Researcher: The target is a bacterial TonB system biopolymer transport component.

Target sequence: MHKANIARWSIFGLLFSTMLTVQAQESLEHAIETQVNTDSAARQSQQQIDNLVDETTDLLTEYREVLRQTQSLRAYNEQLEQLVNSQQQELQSIDEQLINIETTQRDIVPLMMQMIEVMAQFVELDAPFLPAERQERVVQLQALMSRADVSLAEKYRRILEAYQVETEYGRTIEAYQGTLDVNGQSRTVDFLRMGRVGLYYLTLDGMEAGVWDHEAGQWQRLPNQYTKSVDQGLKVARRQLPPDLLVLPVKAVERAE

Starting minibinder sequence: MSAVEELKEELRSILAELDDDDDPDLSPAQLKAIGLSIERSKGGMSLSIEGPLSKDAHTDRGFRKIFRLMIRIALEQLDQ

The two are predicted to dock like this:
Amino acid sequence: MHKANIARWSIFGLLFSTMLTVQAQESLEHAIETQVNTDSAARQSQQQIDNLVDETTDLLTEYREVLRQTQSLRAYNEQLEQLVNSQQQELQSIDEQLINIETTQRDIVPLMMQMIEVMAQFVELDAPFLPAERQERVVQLQALMSRADVSLAEKYRRILEAYQVETEYGRTIEAYQGTLDVNGQSRTVDFLRMGRVGLYYLTLDGMEAGVWDHEAGQWQRLPNQYTKSVDQGLKVARRQLPPDLLVLPVKAVERAE
Amino acid sequence: MSAVEELKEELRSILAELDDDDDPDLSPAQLKAIGLSIERSKGGMSLSIEGPLSKDAHTDRGFRKIFRLMIRIALEQLDQ
């Protein structure tokens, strides 16, 4: 109720004593003619008519200006309502997306935890190649799961990368130095890994070679005739010899499944 | 592209590298024998670890089959 009631000014500002404007004009002209017979009244009556016309014109101008402002405000309000409705629809869509994200996280996090656990058990059951590196990778994945500053997608990507590394072990040959613990003694040896099929060691003096026995879960010393073969395998893995046929004893891992 | 859609794409790429027409998926009986089980519901597949993994699971082919299965489960869950 802040706007003046301008539409009723015609009654207010133009309340001549007569409702018949044409009859009032005729009555005024008749009264003018009657009073003009006294001379100067005609000039005064014309000024009154001119003033009434000017006031009517001014009021119409003000009315049209208010109407124009009202129409502009209505158009602006309609635009604001459309914008608010669009924003409310966007908020509803975002809320639905947030619910879907939370549901996805609830279902995927248990799977990620199980993937890490399976990898951890596989590293323990596998031949003991690169045990420090592989166990550290598992520990880092386990710690990753409790980090709030790492996104779900990034956590999953790191688990997948670790699985891809583990997959590549079955397709590669590698030579590396490491520690061998046999009979309570720790020695530095050269290890030869041939996929996941064979894991061998050669002592640094070249006098002893061994193979991991999967069934027994222990190292078995190889007859000395195999030390040269293991040494050749190490050189092939280090790219010091071209790939060639190697004669190495293989404890068969049971049928691949 | 959203982070979820990027992950799905990466999973499909890895799955394509692991697929081999001559390397069938593990059957439910084979999964049980190695210590795993799969439950299927209207909400999708889920994997359960029933106990310590069997020593028979540690083969290279066994590892690849398990990895492939986990990717299929993840894709099915993300497609919901």

Modeller: All structures and effects on binding here are computed predictions, not measurements.

Researcher: The first candidate is L7S, in the binder's first helix, where leucine rests against target Y156. Is that favourable for binding?

Modeller: It is predicted to be neutral, so the starting design remains the running best. Serine makes no steady contact, and binder R64 and F67 lose target T167 and Q164, respectively. Binder L11 now reaches Y156, which may compensate.

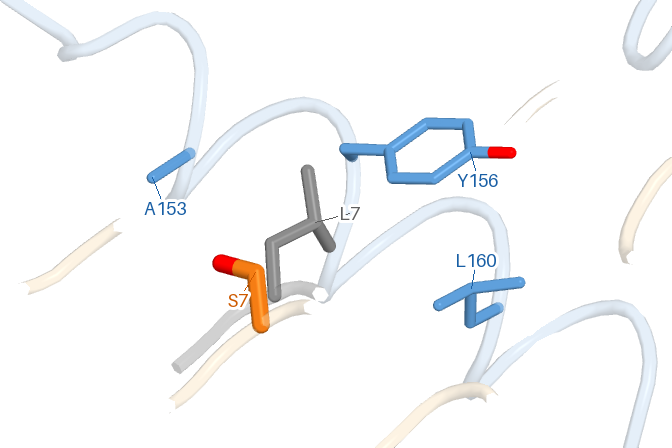
L7S beside target A153, Y156 and L160, with the old side chain gray, the new one orange and target residues blue. Dashes in these pictures mark polar contacts in a single prediction; some don't hold up in repeat predictions, and the text doesn't count them.

Researcher: Binder R61, in the third helix, touches target E257. Would R61E leave binding unaffected?

Modeller: Yes, essentially, in the prediction, and it isn't kept. Glutamate finds no lasting partner, and binder R64 loses target T167. Tolerance of a reversed charge suggests the E257 contact contributes little.

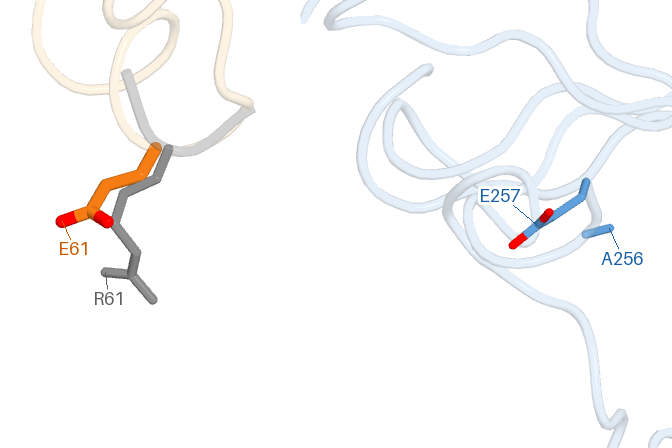
R61E with target A256 and E257.

Researcher: Back at binder L7, against target Y156, does L7F make binding stronger or weaker?

Modeller: Neither; predicted binding is about equal, so leucine stays. Phenylalanine also meets Y156, and its larger ring apparently adds little in this pose.

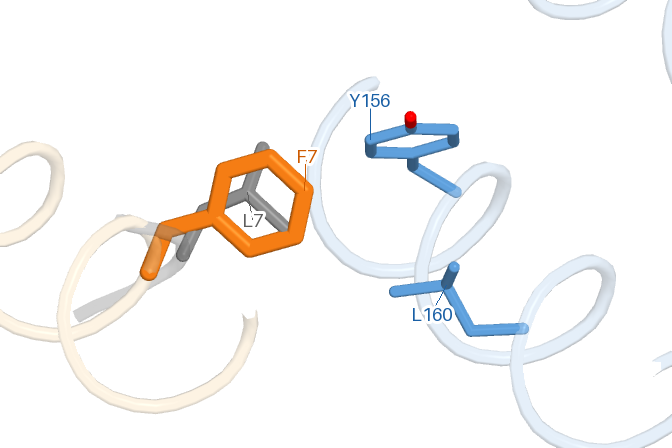
L7F with target Y156 and L160.

Researcher: Binder loop residue L53 lies against target Q121 and makes a backbone hydrogen bond to it. Is L53F favourable?

Modeller: No, it is predicted to be unfavourable and is dropped. The binder can't be placed reliably, so contacts offer no explanation. The ring may be too bulky here.

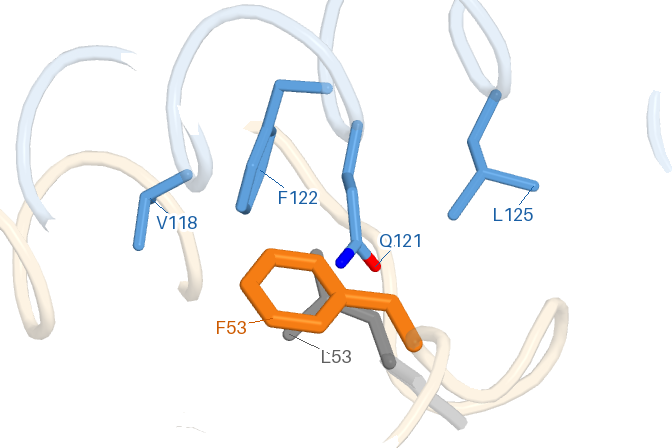
L53F with target V118, Q121, F122 and L125.

Researcher: F63, in the binder's third helix, nestles among target F122, Y163, E166 and T167. Would F63M leave binding unchanged?

Modeller: No, predicted binding drops sharply, so F63 stays. No dependable arrangement of the complex emerges. Perhaps flexible methionine cannot replace a flat, rigid ring beside the target's aromatics.

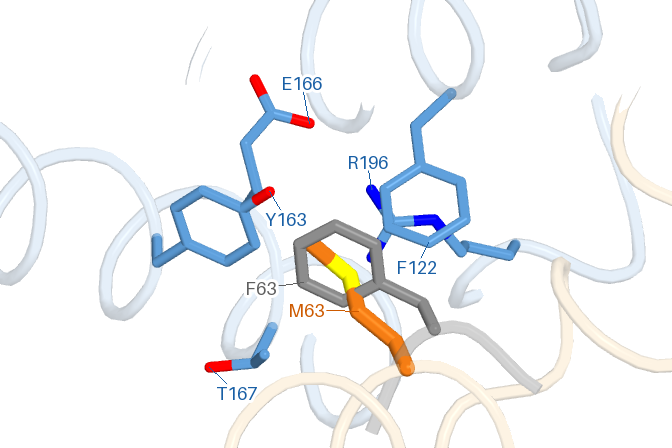
F63M with target F122, Y163, E166, T167 and R196.

Researcher: L11, in the binder's first helix, contacts target L160. Is the L11R candidate stronger or weaker?

Modeller: Far weaker, by prediction, and it is discarded. Its placement is too uncertain to read contacts from, but putting a charge against a hydrophobic leucine is probably costly.

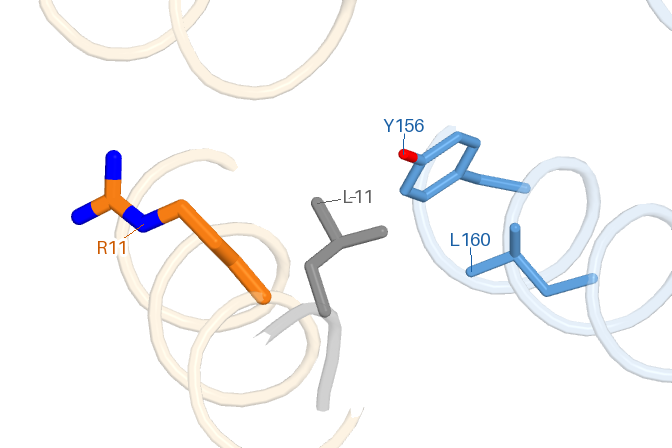
L11R with target Y156 and L160.

Researcher: M70, in the binder's third helix, sits against target M115, V118 and Y163. Could you say whether M70F is favourable?

Modeller: Yes, it is predicted to be favourable and becomes the running best. Phenylalanine keeps those partners and adds target L111 and Q114, while binder E10 picks up target R157. The ring likely fills this largely hydrophobic patch more completely.

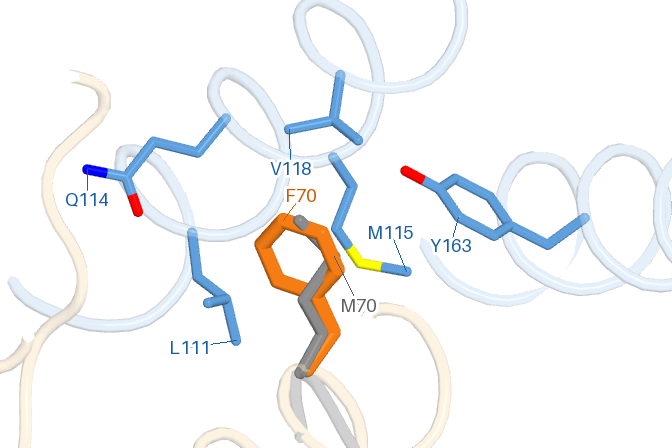
M70F with target L111, Q114, M115, V118 and Y163.

Researcher: With M70F carried forward, binder I73, a turn further along, touches target L111. Is binding unaffected by I73V?

Modeller: Yes, the computed result is much the same, and isoleucine stays. Valine still reaches L111, although binder E10 loses target R157. A smaller branched side chain seems sufficient.

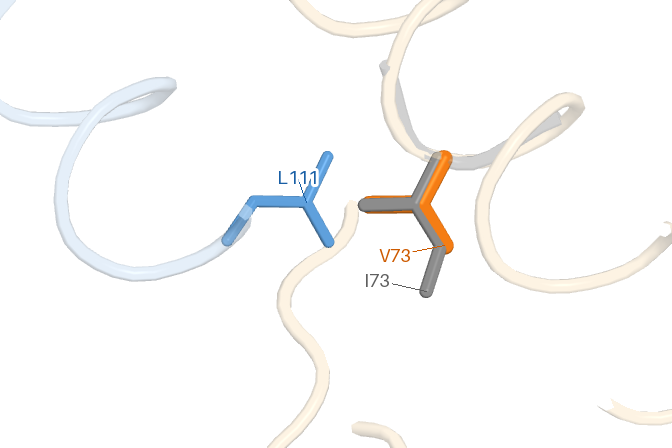
I73V with target L111.

Researcher: L7K replaces the binder leucine that leans on target Y156. Stronger or weaker?

Modeller: Weaker in the prediction, so it isn't adopted. The binder takes a different pose, with lysine against target L125. Since serine was tolerated in the starting design, the long, charged side chain may matter more than the loss of leucine.

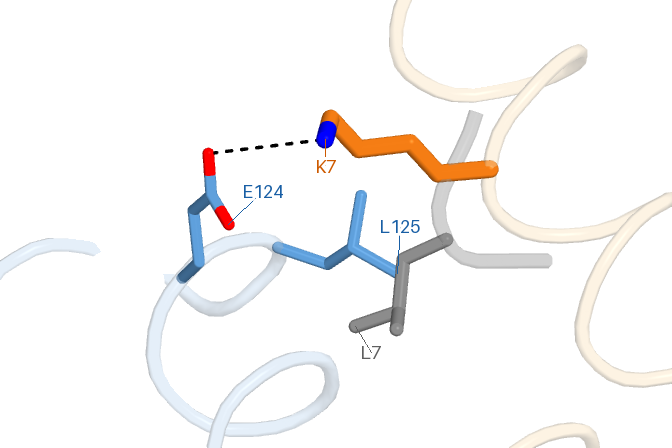
L7K with target E124 and L125, the old binder laid onto the new pose.

Researcher: I49, in the binder's second strand, contacts target Q114, E117 and V118. Is I49H a favourable mutation?

Modeller: No, it is modelled as unfavourable, and I49 stays. Histidine retains only Q114, and a salt bridge gained between binder D60 and target R196 doesn't make up the difference. A polar ring probably suits V118 less well than isoleucine does.

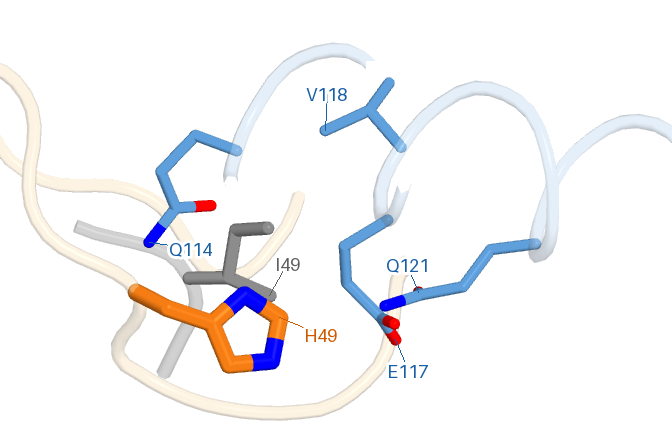
I49H with target Q114, E117, V118 and Q121.

Researcher: F63E replaces the binder ring among target F122, Y163, E166 and T167. Would binding stay the same?

Modeller: No, it is expected to fall steeply, so the mutation is dropped. Glutamate keeps F122 and forms a salt bridge with target R196, but loses the other partners and sits near negatively charged target D126. Binder Q77 gains target I108, while binder R64 loses T167. Lost packing and charge repulsion probably outweigh the gains.

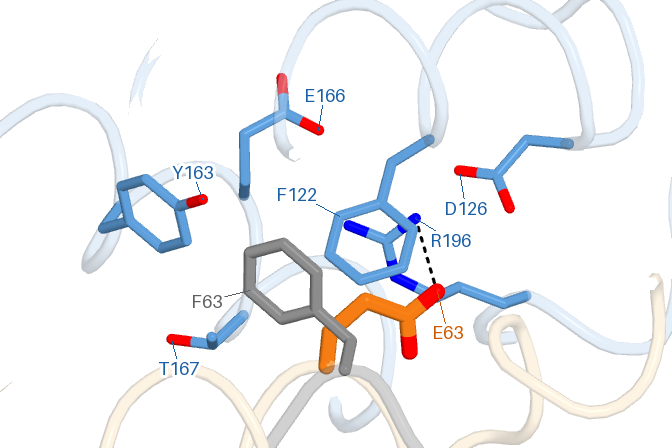
F63E with target F122, D126, Y163, E166, T167 and R196.

Researcher: In the running best, F67 of the third helix touches target M115, L160, Y163 and Q164. Which word fits F67P, stronger or weaker?

Modeller: Weaker, by a large predicted margin, and it is set aside. There is no trustworthy pose to inspect. Proline removes the aromatic ring and cannot donate a backbone hydrogen bond, so it may distort the helix carrying binder F63 and F70.

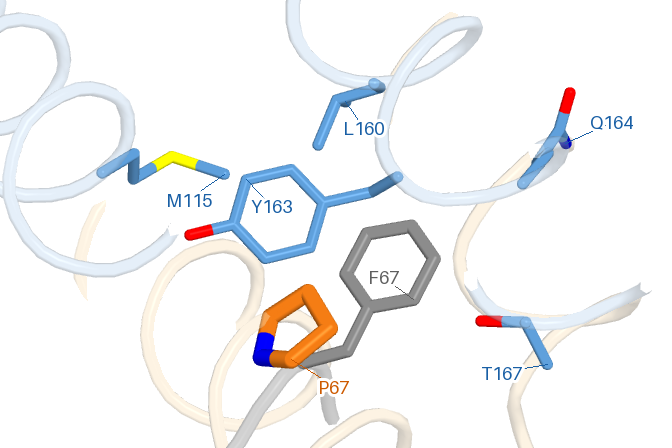
F67P with target M115, L160, Y163, Q164 and T167.

Researcher: L47, in the binder's second strand, makes a backbone hydrogen bond to target Q114. Does L47I favour binding?

Modeller: It neither helps nor harms in the prediction, so leucine remains. Isoleucine only grazes target L111 and Q114, and the hydrogen bond no longer appears, suggesting that bond isn't essential.

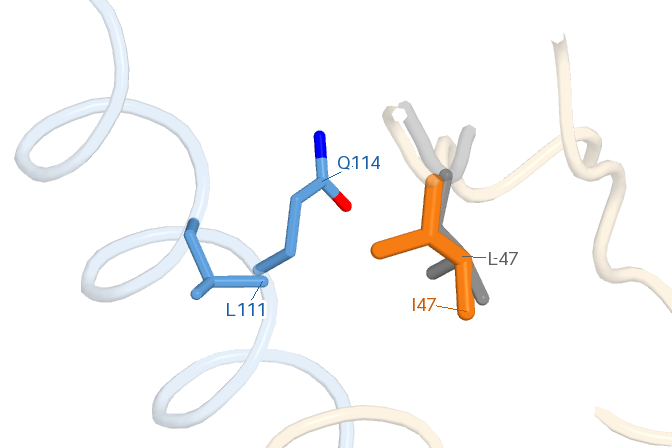
L47I with target L111 and Q114.

Researcher: Take binder F63 again, against target F122, Y163, E166 and T167. Is it true that F63L makes no difference?

Modeller: No, modelled binding drops greatly, and phenylalanine stays. Leucine touches the same residues, and the only loss is between binder R64 and target T167, which also occurs in neutral candidates. The contacts don't explain the drop. Together with methionine and glutamate, this suggests a need for the aromatic ring's size and shape.

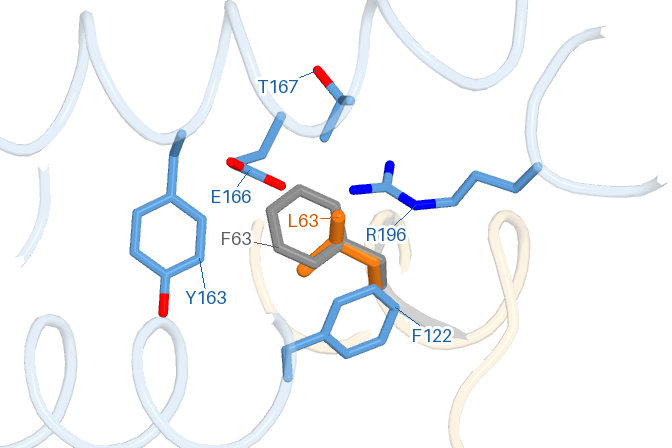
F63L with target F122, Y163, E166, T167 and R196.

Researcher: F67H changes the binder ring that meets target M115, L160, Y163 and Q164. Is binding stronger or weaker?

Modeller: Stronger, the prediction says, making M70F+F67H the running best. Histidine keeps only Y163 of those partners but hydrogen bonds to target T167. In the binder's loop, H58 trades target F122 for V197 and H214, and binder D60 hydrogen bonds to the backbone of target R196. Binder E10 and I14 lose target R157 and Q164, respectively. A ring able to bond with threonine's hydroxyl may suit this spot, though the loop's new contacts could also contribute.

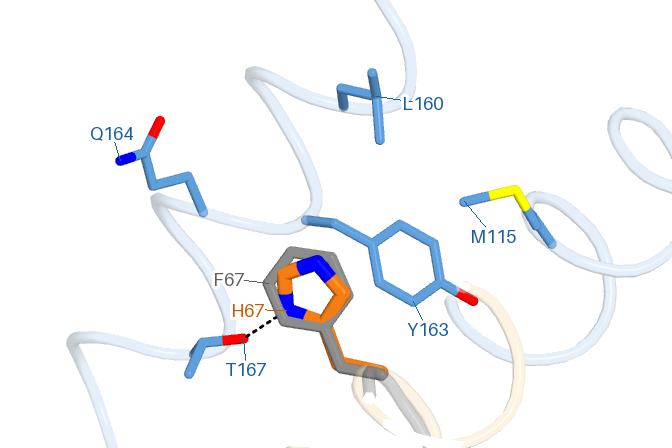
F67H with target M115, L160, Y163, Q164 and T167.

Researcher: In this running best, binder L7 lies against target I94 and Q97, with a backbone hydrogen bond to Q97. Is L7F favourable here?

Modeller: Yes, it is predicted to be favourable and becomes the running best. Phenylalanine settles against target L98, I101 and Y156. The same mutation was neutral in the starting design, so the first helix probably now sits where a larger ring can reach this hydrophobic cluster.

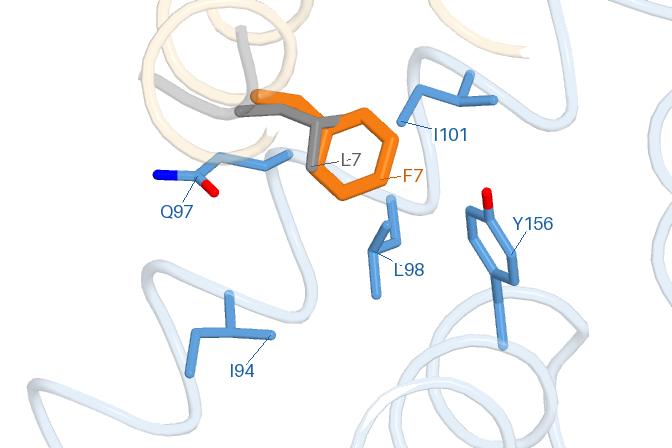
L7F with target I94, Q97, L98, I101 and Y156.

Researcher: Which candidate is best overall?

Modeller: L7F+F67H+M70F, which is predicted to bind far better than the starting design and has a confidently modelled interface.

Its sequence: MSAVEEFKEELRSILAELDDDDDPDLSPAQLKAIGLSIERSKGGMSLSIEGPLSKDAHTDRGFRKIHRLFIRIALEQLDQ

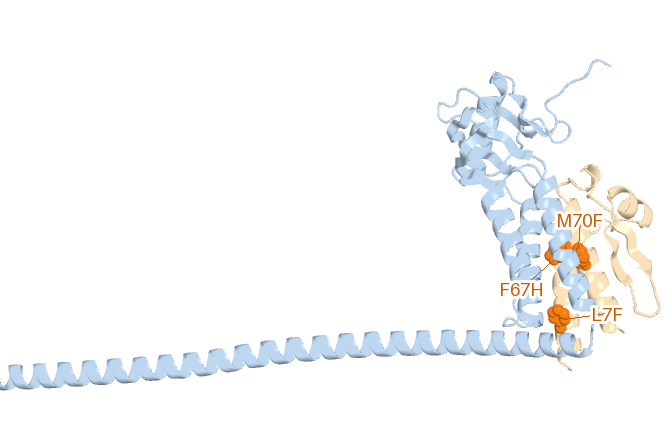
The whole final complex, with the target pale blue, the binder pale orange and the side chains changed by L7F+F67H+M70F as orange spheres.

Researcher: What does this target want from a binder?

Modeller: The predictions favour a row of rings on the binder's third helix, all touching target Y163. At binder position 63 they prefer phenylalanine, beside target F122. At 67 they prefer histidine, which can hydrogen bond to target T167, and at 70 phenylalanine, covering target L111, M115 and V118.

Around that core they favour hydrophobic side chains: binder I49 against target V118, binder L53 against target Q121, and leucine over arginine at binder position 11. Phenylalanine at binder position 7 helps with M70F+F67H in place, so a neutral mutation can deserve another look after its surroundings change. Binder positions 47 and 73 tolerate conservative swaps, and 61 tolerates a charge reversal.

The predictions argue against positive charge at binder positions 7 and 11, histidine at 49, phenylalanine at 53, proline at 67, and giving up the ring at 63, even for hydrophobic leucine or methionine.